Researcher: The target is a tRNA-specific adenosine deaminase from Balneolaceae. Its site combines the N-terminal segment with a strand, loop and helix near the C-terminus.

Target: MLKPYLSHMHAAIEAASAGKTPFGAAIAMGDELFVTAANNTTSLHDPTAHAEVMAIRKMGSQIQKTDLSGFTLYTTCEPCPMCASAVVWSGIGTVYYGCTIPQISTRMDQITLRSDELNRYSFRNVDWIGGVLVQDCLKLLNRYS

Starting minibinder: QPLSDEEDEALSKANEEAQERALDVIEEAEEAEGDVAIEMVDKDGNTVTVSLEEFKKLFQEGLGDLNKMIEVKVIKVQ

Modelled complex:
């Protein structure tokens, strides 16, 4: 079912802007926002600290559970294979994103495997849905790349 | 030349409003009984009719020409 809350993508965009990065994420359930995060790879000296991974870690810590089924992830840029796999492990069933991997790839190095291709290799199907506020997400990407 | 802050904000608002209208139409179509399609009308009166699935693809592509449409509505397929 295609039912993104655009306010949650705005929250992801604001987290990215606050972090001076094109990469922001939010986790929500329905209309209720739970966490936001930005890319922290430089600040944490951690090459795996992508916005999606940070959001998943925050959510798990906040609710003291490893199973995030029922939650939805909003992210400004389509998850790379690392982050897409983290989503599968988390139990999140729906991901809304803005910019696509091809759009990111024109501006910076990116692993080009698309997020929806992961479904063919996974024990759980995830709905990977792009285009959400994509023009706003592209502005972030252009500004901070 | 980059847009002024006002021009950039206005374009962002217009794009968001188009996405909200599209989402409302999708919700209405998904809740409708029977076969439905989506009718789009531009300012010159030209119409395009697409399936719900094709309309969802337009949304995921960032709406394409939806901002140029004066009407977007659910219609019943007879």

Modeller: All structures and binding effects here are computed, with no experimental test. Replacements are always in the binder, and the residues they touch are the target's.

Researcher: What about phenylalanine 59 to tyrosine? Phe59, in the second helix, rests on target Leu2.

Modeller: It ranks worse than the start. Tyr59 touches Met1 instead, and binder Gln60 leaves Ile129, so the hydroxyl may disturb how this helix sits.

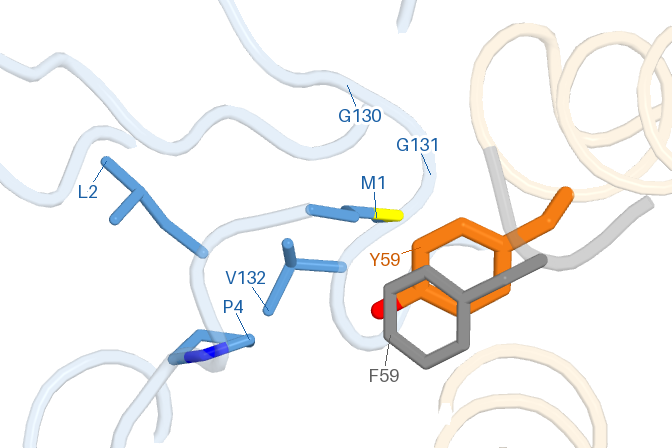
Phenylalanine 59 (gray) to tyrosine (orange), with target residues including Met1 and Leu2 in blue. Dashes in these pictures mark polar contacts in a single prediction; only those that persist from model to model count as bonds in the text.

Researcher: And glutamine 19 to threonine? Gln19, in the first helix, hydrogen-bonds to the backbone of target Gly131 and Leu133.

Modeller: That ranks far worse. Thr19 touches Leu6 but makes neither bond, probably being too short to reach the loop from here.

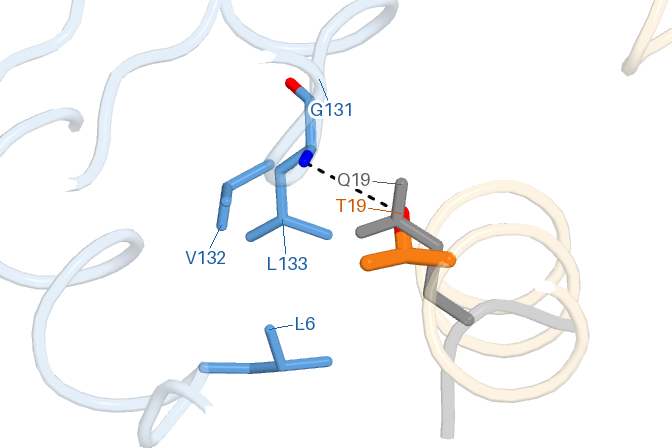
Glutamine 19 to threonine, beside target Leu6, Gly131 and Leu133.

Researcher: Leucine 23 to phenylalanine? Leu23, a turn further along, lies against target Pro4 and Leu6.

Modeller: The design ranks far worse, with no reliable placement on the target. The ring may not fit this arrangement.

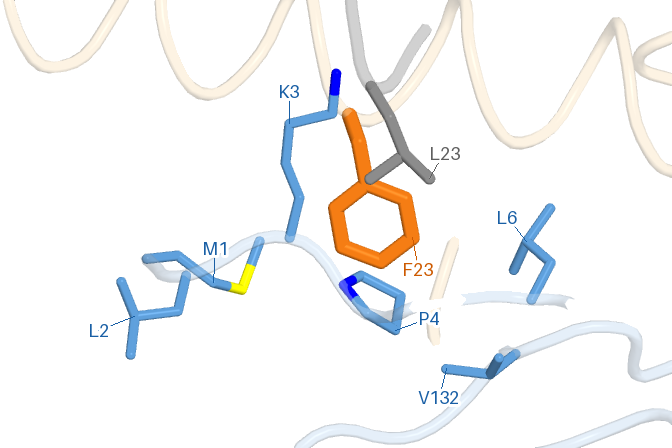
Leucine 23 to phenylalanine, near target Pro4 and Leu6.

Researcher: Glutamate 16 to asparagine, glutamate 30 to aspartate and glutamine 60 to phenylalanine? Glu16 bonds to target His10 and touches Leu133, Glu30 touches Met1, and Gln60 touches Ile129.

Modeller: Together they rank far worse. The complex is too uncertain to blame any one replacement.

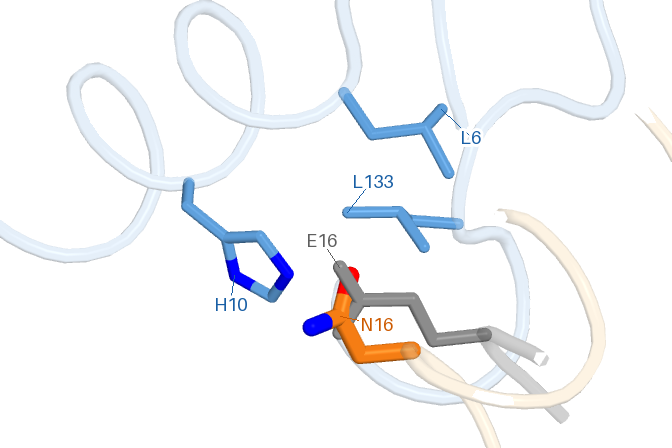
Glutamate 16 to asparagine, near target His10 and Leu133.

Researcher: Asparagine 15 to aspartate, glutamine 19 to threonine and aspartate 24 to serine? Asn15 touches target Gln135, Gln19 bonds to the loop, and Asp24 has no steady partner.

Modeller: This step ranks better and becomes the best design so far. The binder shifts, and its Glu16 loses His10. Asp15 hydrogen-bonds to the backbone of Val134, Gln135 and Asp136, while Thr19 bonds to the Leu133 backbone and touches Leu6, Val132 and Leu133. Carboxylates suit the exposed amides at a helix's start, so Asp15 may anchor a position where threonine can reach the loop, though this step does not isolate it.

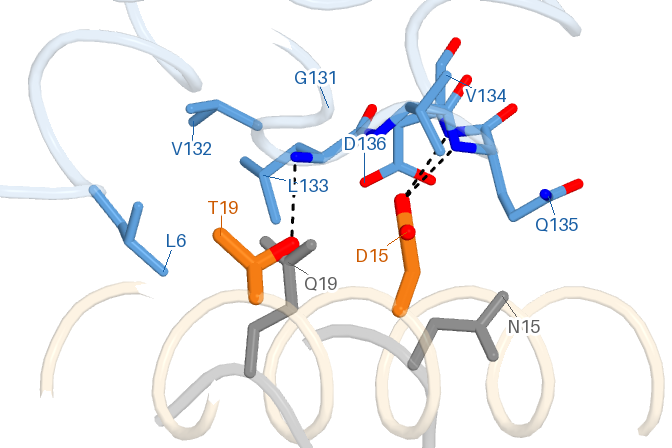
Glutamine 19 to threonine and asparagine 15 to aspartate, with target Leu6 and Gly131 through Asp136.

Researcher: From there, aspartate 15 to leucine, leucine 23 to isoleucine and phenylalanine 59 to isoleucine? Asp15 caps that target helix, Leu23 now meets Pro4, Tyr96 and Val132, and Phe59 covers Gly130 and Gly131.

Modeller: They rank far worse, yielding no dependable complex. Leucine cannot make the capping bonds, which is one possible cause.

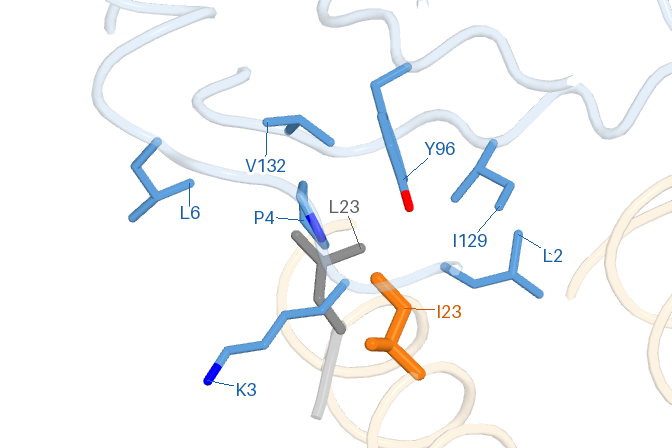
Leucine 23 to isoleucine, near target Pro4, Tyr96 and Val132.

Researcher: Threonine 19 to valine, lysine 56 to phenylalanine and glutamine 60 to leucine? Thr19 bonds to target Leu133, Lys56 touches Ile129, and Gln60 bonds to Tyr97 and touches Gly130.

Modeller: This also ranks far worse, and the binder's position is uncertain. Removing hydrogen-bonding groups may contribute.

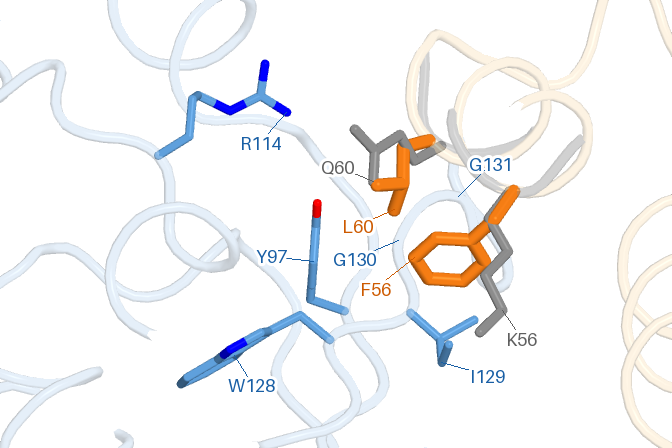
Glutamine 60 to leucine and lysine 56 to phenylalanine, overlaid on the earlier pose near target Tyr97 and Ile129.

Researcher: Alanine 14 to lysine, leucine 23 to tryptophan and glutamine 60 to threonine? Ala14 has no steady partner, Leu23 meets target Pro4, Tyr96 and Val132, and Gln60 bonds to Tyr97.

Modeller: The combination ranks far worse. Trp23 spreads across Leu2, Lys3, Pro4, Tyr96 and Ile129, but Thr60 lacks the Tyr97 bond and binder Thr19 loses packing against the loop. The bulky ring may displace its neighbours.

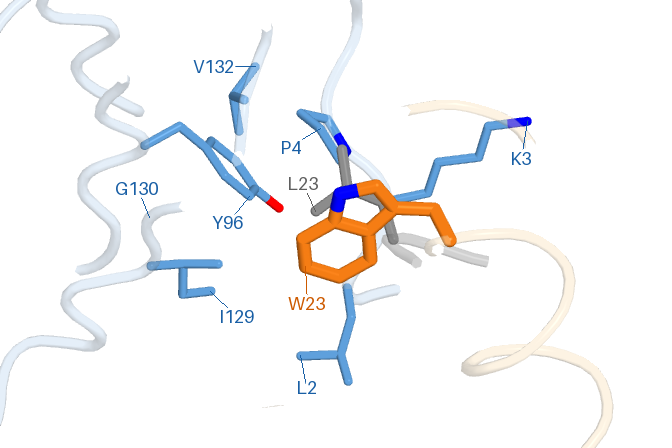
Leucine 23 to tryptophan, among target Pro4, Tyr96 and Ile129.

Researcher: What does phenylalanine 59 to tyrosine do now that the ring covers target Gly130 and Gly131?

Modeller: It ranks worse. Tyr59 bonds to the Gly131 backbone but leaves Gly130, and binder Glu30 loses Met1. The new bond apparently does not repay those losses.

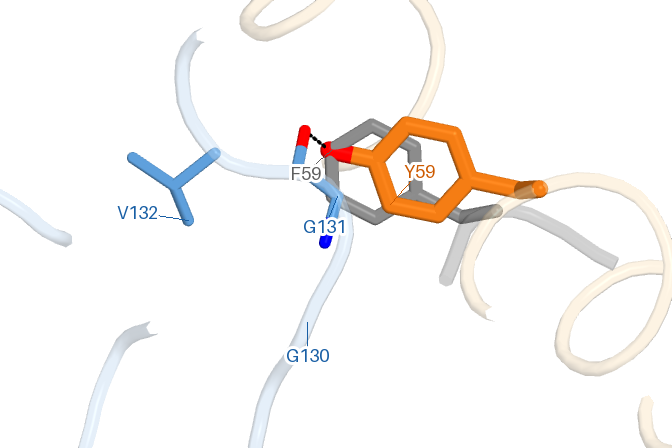
Phenylalanine 59 to tyrosine, beside target Gly130 and Gly131.

Researcher: And leucine 23 to phenylalanine, with Leu23 against target Pro4, Tyr96 and Val132?

Modeller: Here it ranks better and is carried forward. Phe23 touches Met1, Lys3, Pro4, Ile129 and Val132, while binder Glu16 regains His10 and Ser24 bonds to Lys3. The earlier shift probably made room for a ring that the starting design could not accommodate.

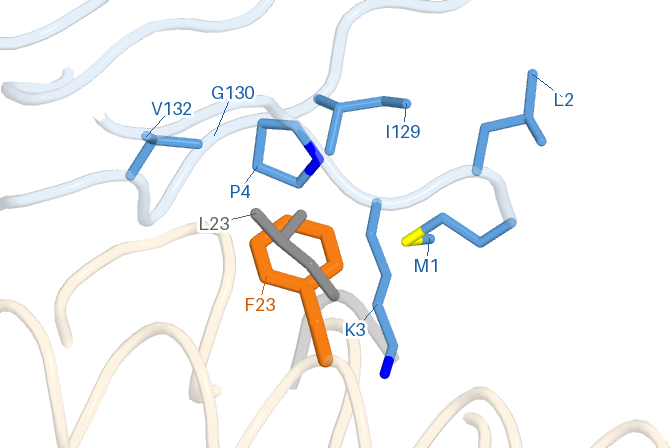
Leucine 23 to phenylalanine, among target Met1, Pro4, Ile129 and Val132.

Researcher: Phenylalanine 23 to methionine, within that same patch?

Modeller: That ranks far worse than the best design so far. Met23 keeps target Met1, Lys3 and Pro4 but loses Ile129 and Val132, suggesting that the flat ring bridges the patch better than a flexible chain.

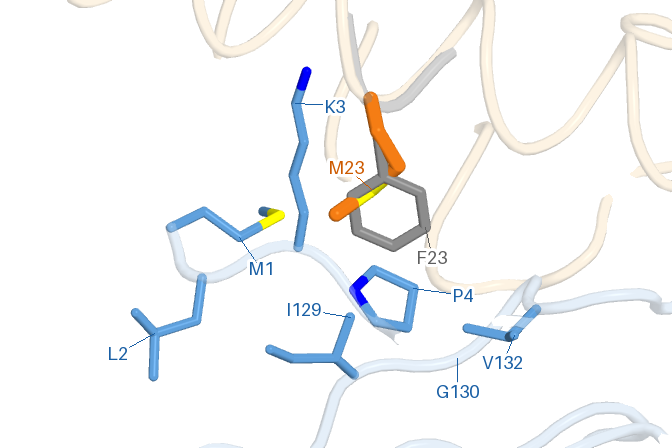
Phenylalanine 23 to methionine, near target Pro4, Ile129 and Val132.

Researcher: Phenylalanine 23 to proline, glutamine 60 to glutamate and glutamate 61 to aspartate? Phe23 spans the patch, Gln60 touches target Gly130, and Glu61 forms a salt bridge with Arg114.

Modeller: These rank far worse, and no trustworthy arrangement emerges. Proline removes the aromatic ring and may kink the helix, although the other replacements could matter too.

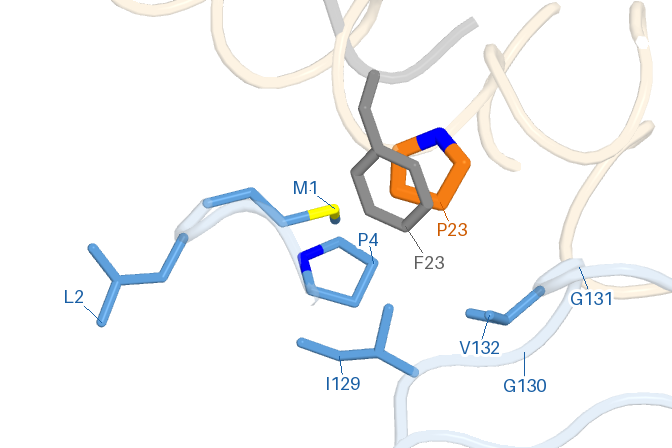
Phenylalanine 23 to proline, overlaid on the earlier pose near target Pro4 and Val132.

Researcher: Aspartate 8 to proline, glutamate 16 to aspartate and glutamate 61 to leucine? Asp8 pairs with target Lys139 and Glu61 with Arg114, while Glu16 meets Leu6, His10 and Leu133.

Modeller: The result ranks far worse. Both salt bridges vanish, and Asp16 keeps its His10 bond but sits near the negative Asp136. Poorer charge matching is a plausible reason.

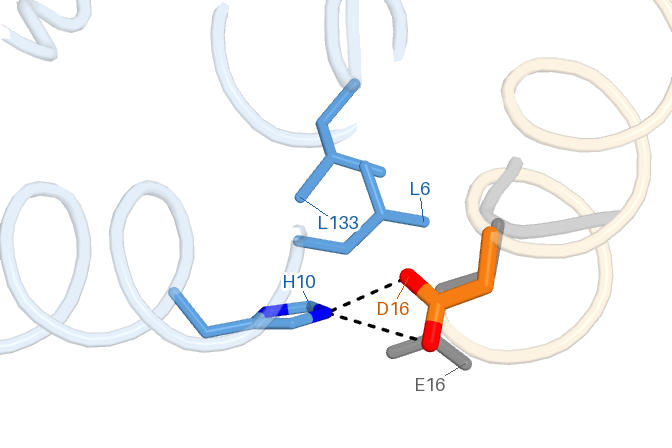
Glutamate 16 to aspartate, near target Leu6, His10 and Leu133.

Researcher: Glutamate 16 to leucine, phenylalanine 23 to tyrosine and glutamine 60 to valine? Those residues meet target His10, the Pro4 patch and Gly130, respectively.

Modeller: This step ranks far worse. Tyr23 keeps the ring's contacts and bonds to the Gly130 backbone, Val60 still touches Gly130, and Leu16 only grazes the target. Losing the His10 bond or burying a hydroxyl could be costly, but neither is isolated.

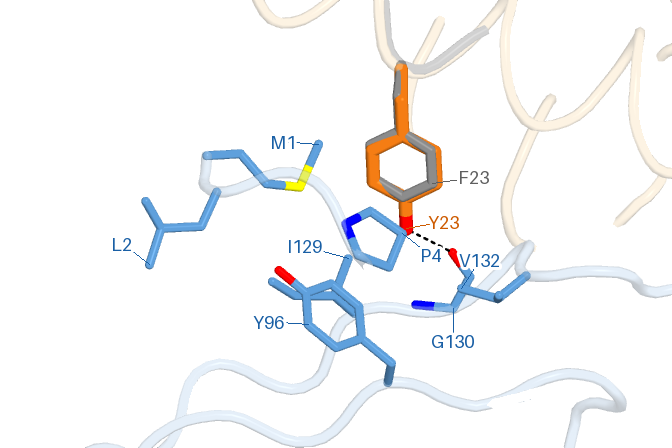
Phenylalanine 23 to tyrosine, near target Pro4, Ile129 and Gly130.

Researcher: Glutamate 16 to lysine, lysine 56 to arginine and phenylalanine 59 to tryptophan? Their present partners include target His10, Met1 and Gly131, respectively.

Modeller: The ranking is about the same, so none is kept. Lys16 loses His10, Arg56 has no steady partner, and Trp59 bonds to the Gly131 backbone. Gains and losses may cancel.

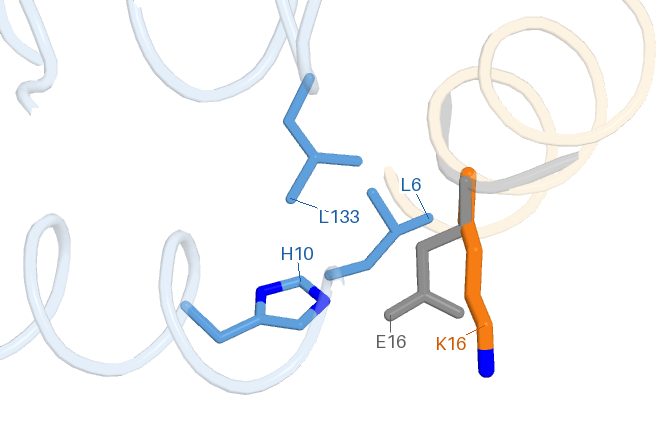
Glutamate 16 to lysine, near target Leu6, His10 and Leu133.

Researcher: Aspartate 15 to asparagine? Asp15 bonds to the backbone of target Gln135 and Asp136, close to the latter's negative charge.

Modeller: It ranks worse. Asn15 bonds to Asp136 but loses the backbone bonds, so capping the helix seems to outweigh the repulsion.

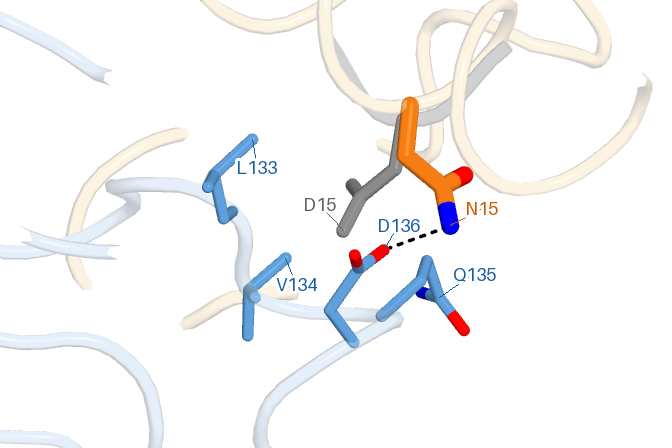
Aspartate 15 to asparagine, beside target Leu133 through Asp136.

Researcher: Glycine 64 to leucine? Gly64 sits in a loop without steady target contact.

Modeller: This ranks better and is kept. Leu64 has no steady partner either, though binder Gln60 gains Ile129. The contacts do not clearly explain the improvement.

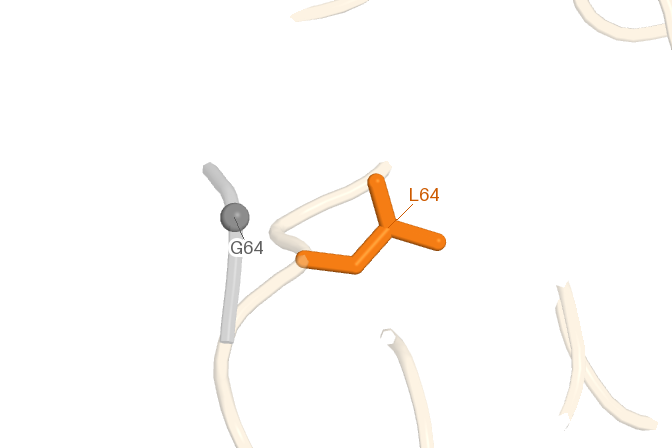
Glycine 64 to leucine, with no target residue close enough to draw.

Researcher: Which design is best overall?

Modeller: It carries Asp15, Thr19, Phe23, Ser24 and Leu64, ranks far better than the start, and has a confidently predicted interface.

Its sequence: QPLSDEEDEALSKADEEATERAFSVIEEAEEAEGDVAIEMVDKDGNTVTVSLEEFKKLFQEGLLDLNKMIEVKVIKVQ

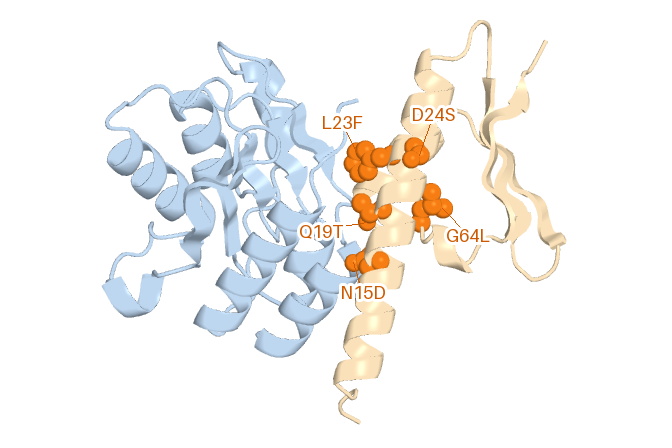
The whole complex, with the target pale blue, the binder pale orange and side chains that differ from the start as orange spheres.

Researcher: What does this target want from a binder?

Modeller: The predictions favor a first helix with aspartate at 15 to cap the target helix around Gln135, threonine at 19 to bond to the Leu133 backbone, and phenylalanine at 23 to bridge Pro4, Ile129 and Val132. These choices depend on context, since Thr19 and Phe23 each rank far worse when placed alone in the starting design.

Around them, the predictions favor keeping acidic residues at 8 and 61 opposite target Lys139 and Arg114, Glu16 beside His10, and Gln60 against the strand, though that evidence comes from combined replacements. At binder position 59, phenylalanine suits the exposed surface of target Gly131.

They disfavor tyrosine at 59, methionine at 23 and a return to asparagine at 15. Combinations placing isoleucine, tryptophan, proline or tyrosine at 23 also rank far worse, so an extra contact or hydrogen bond does not by itself mean stronger predicted binding.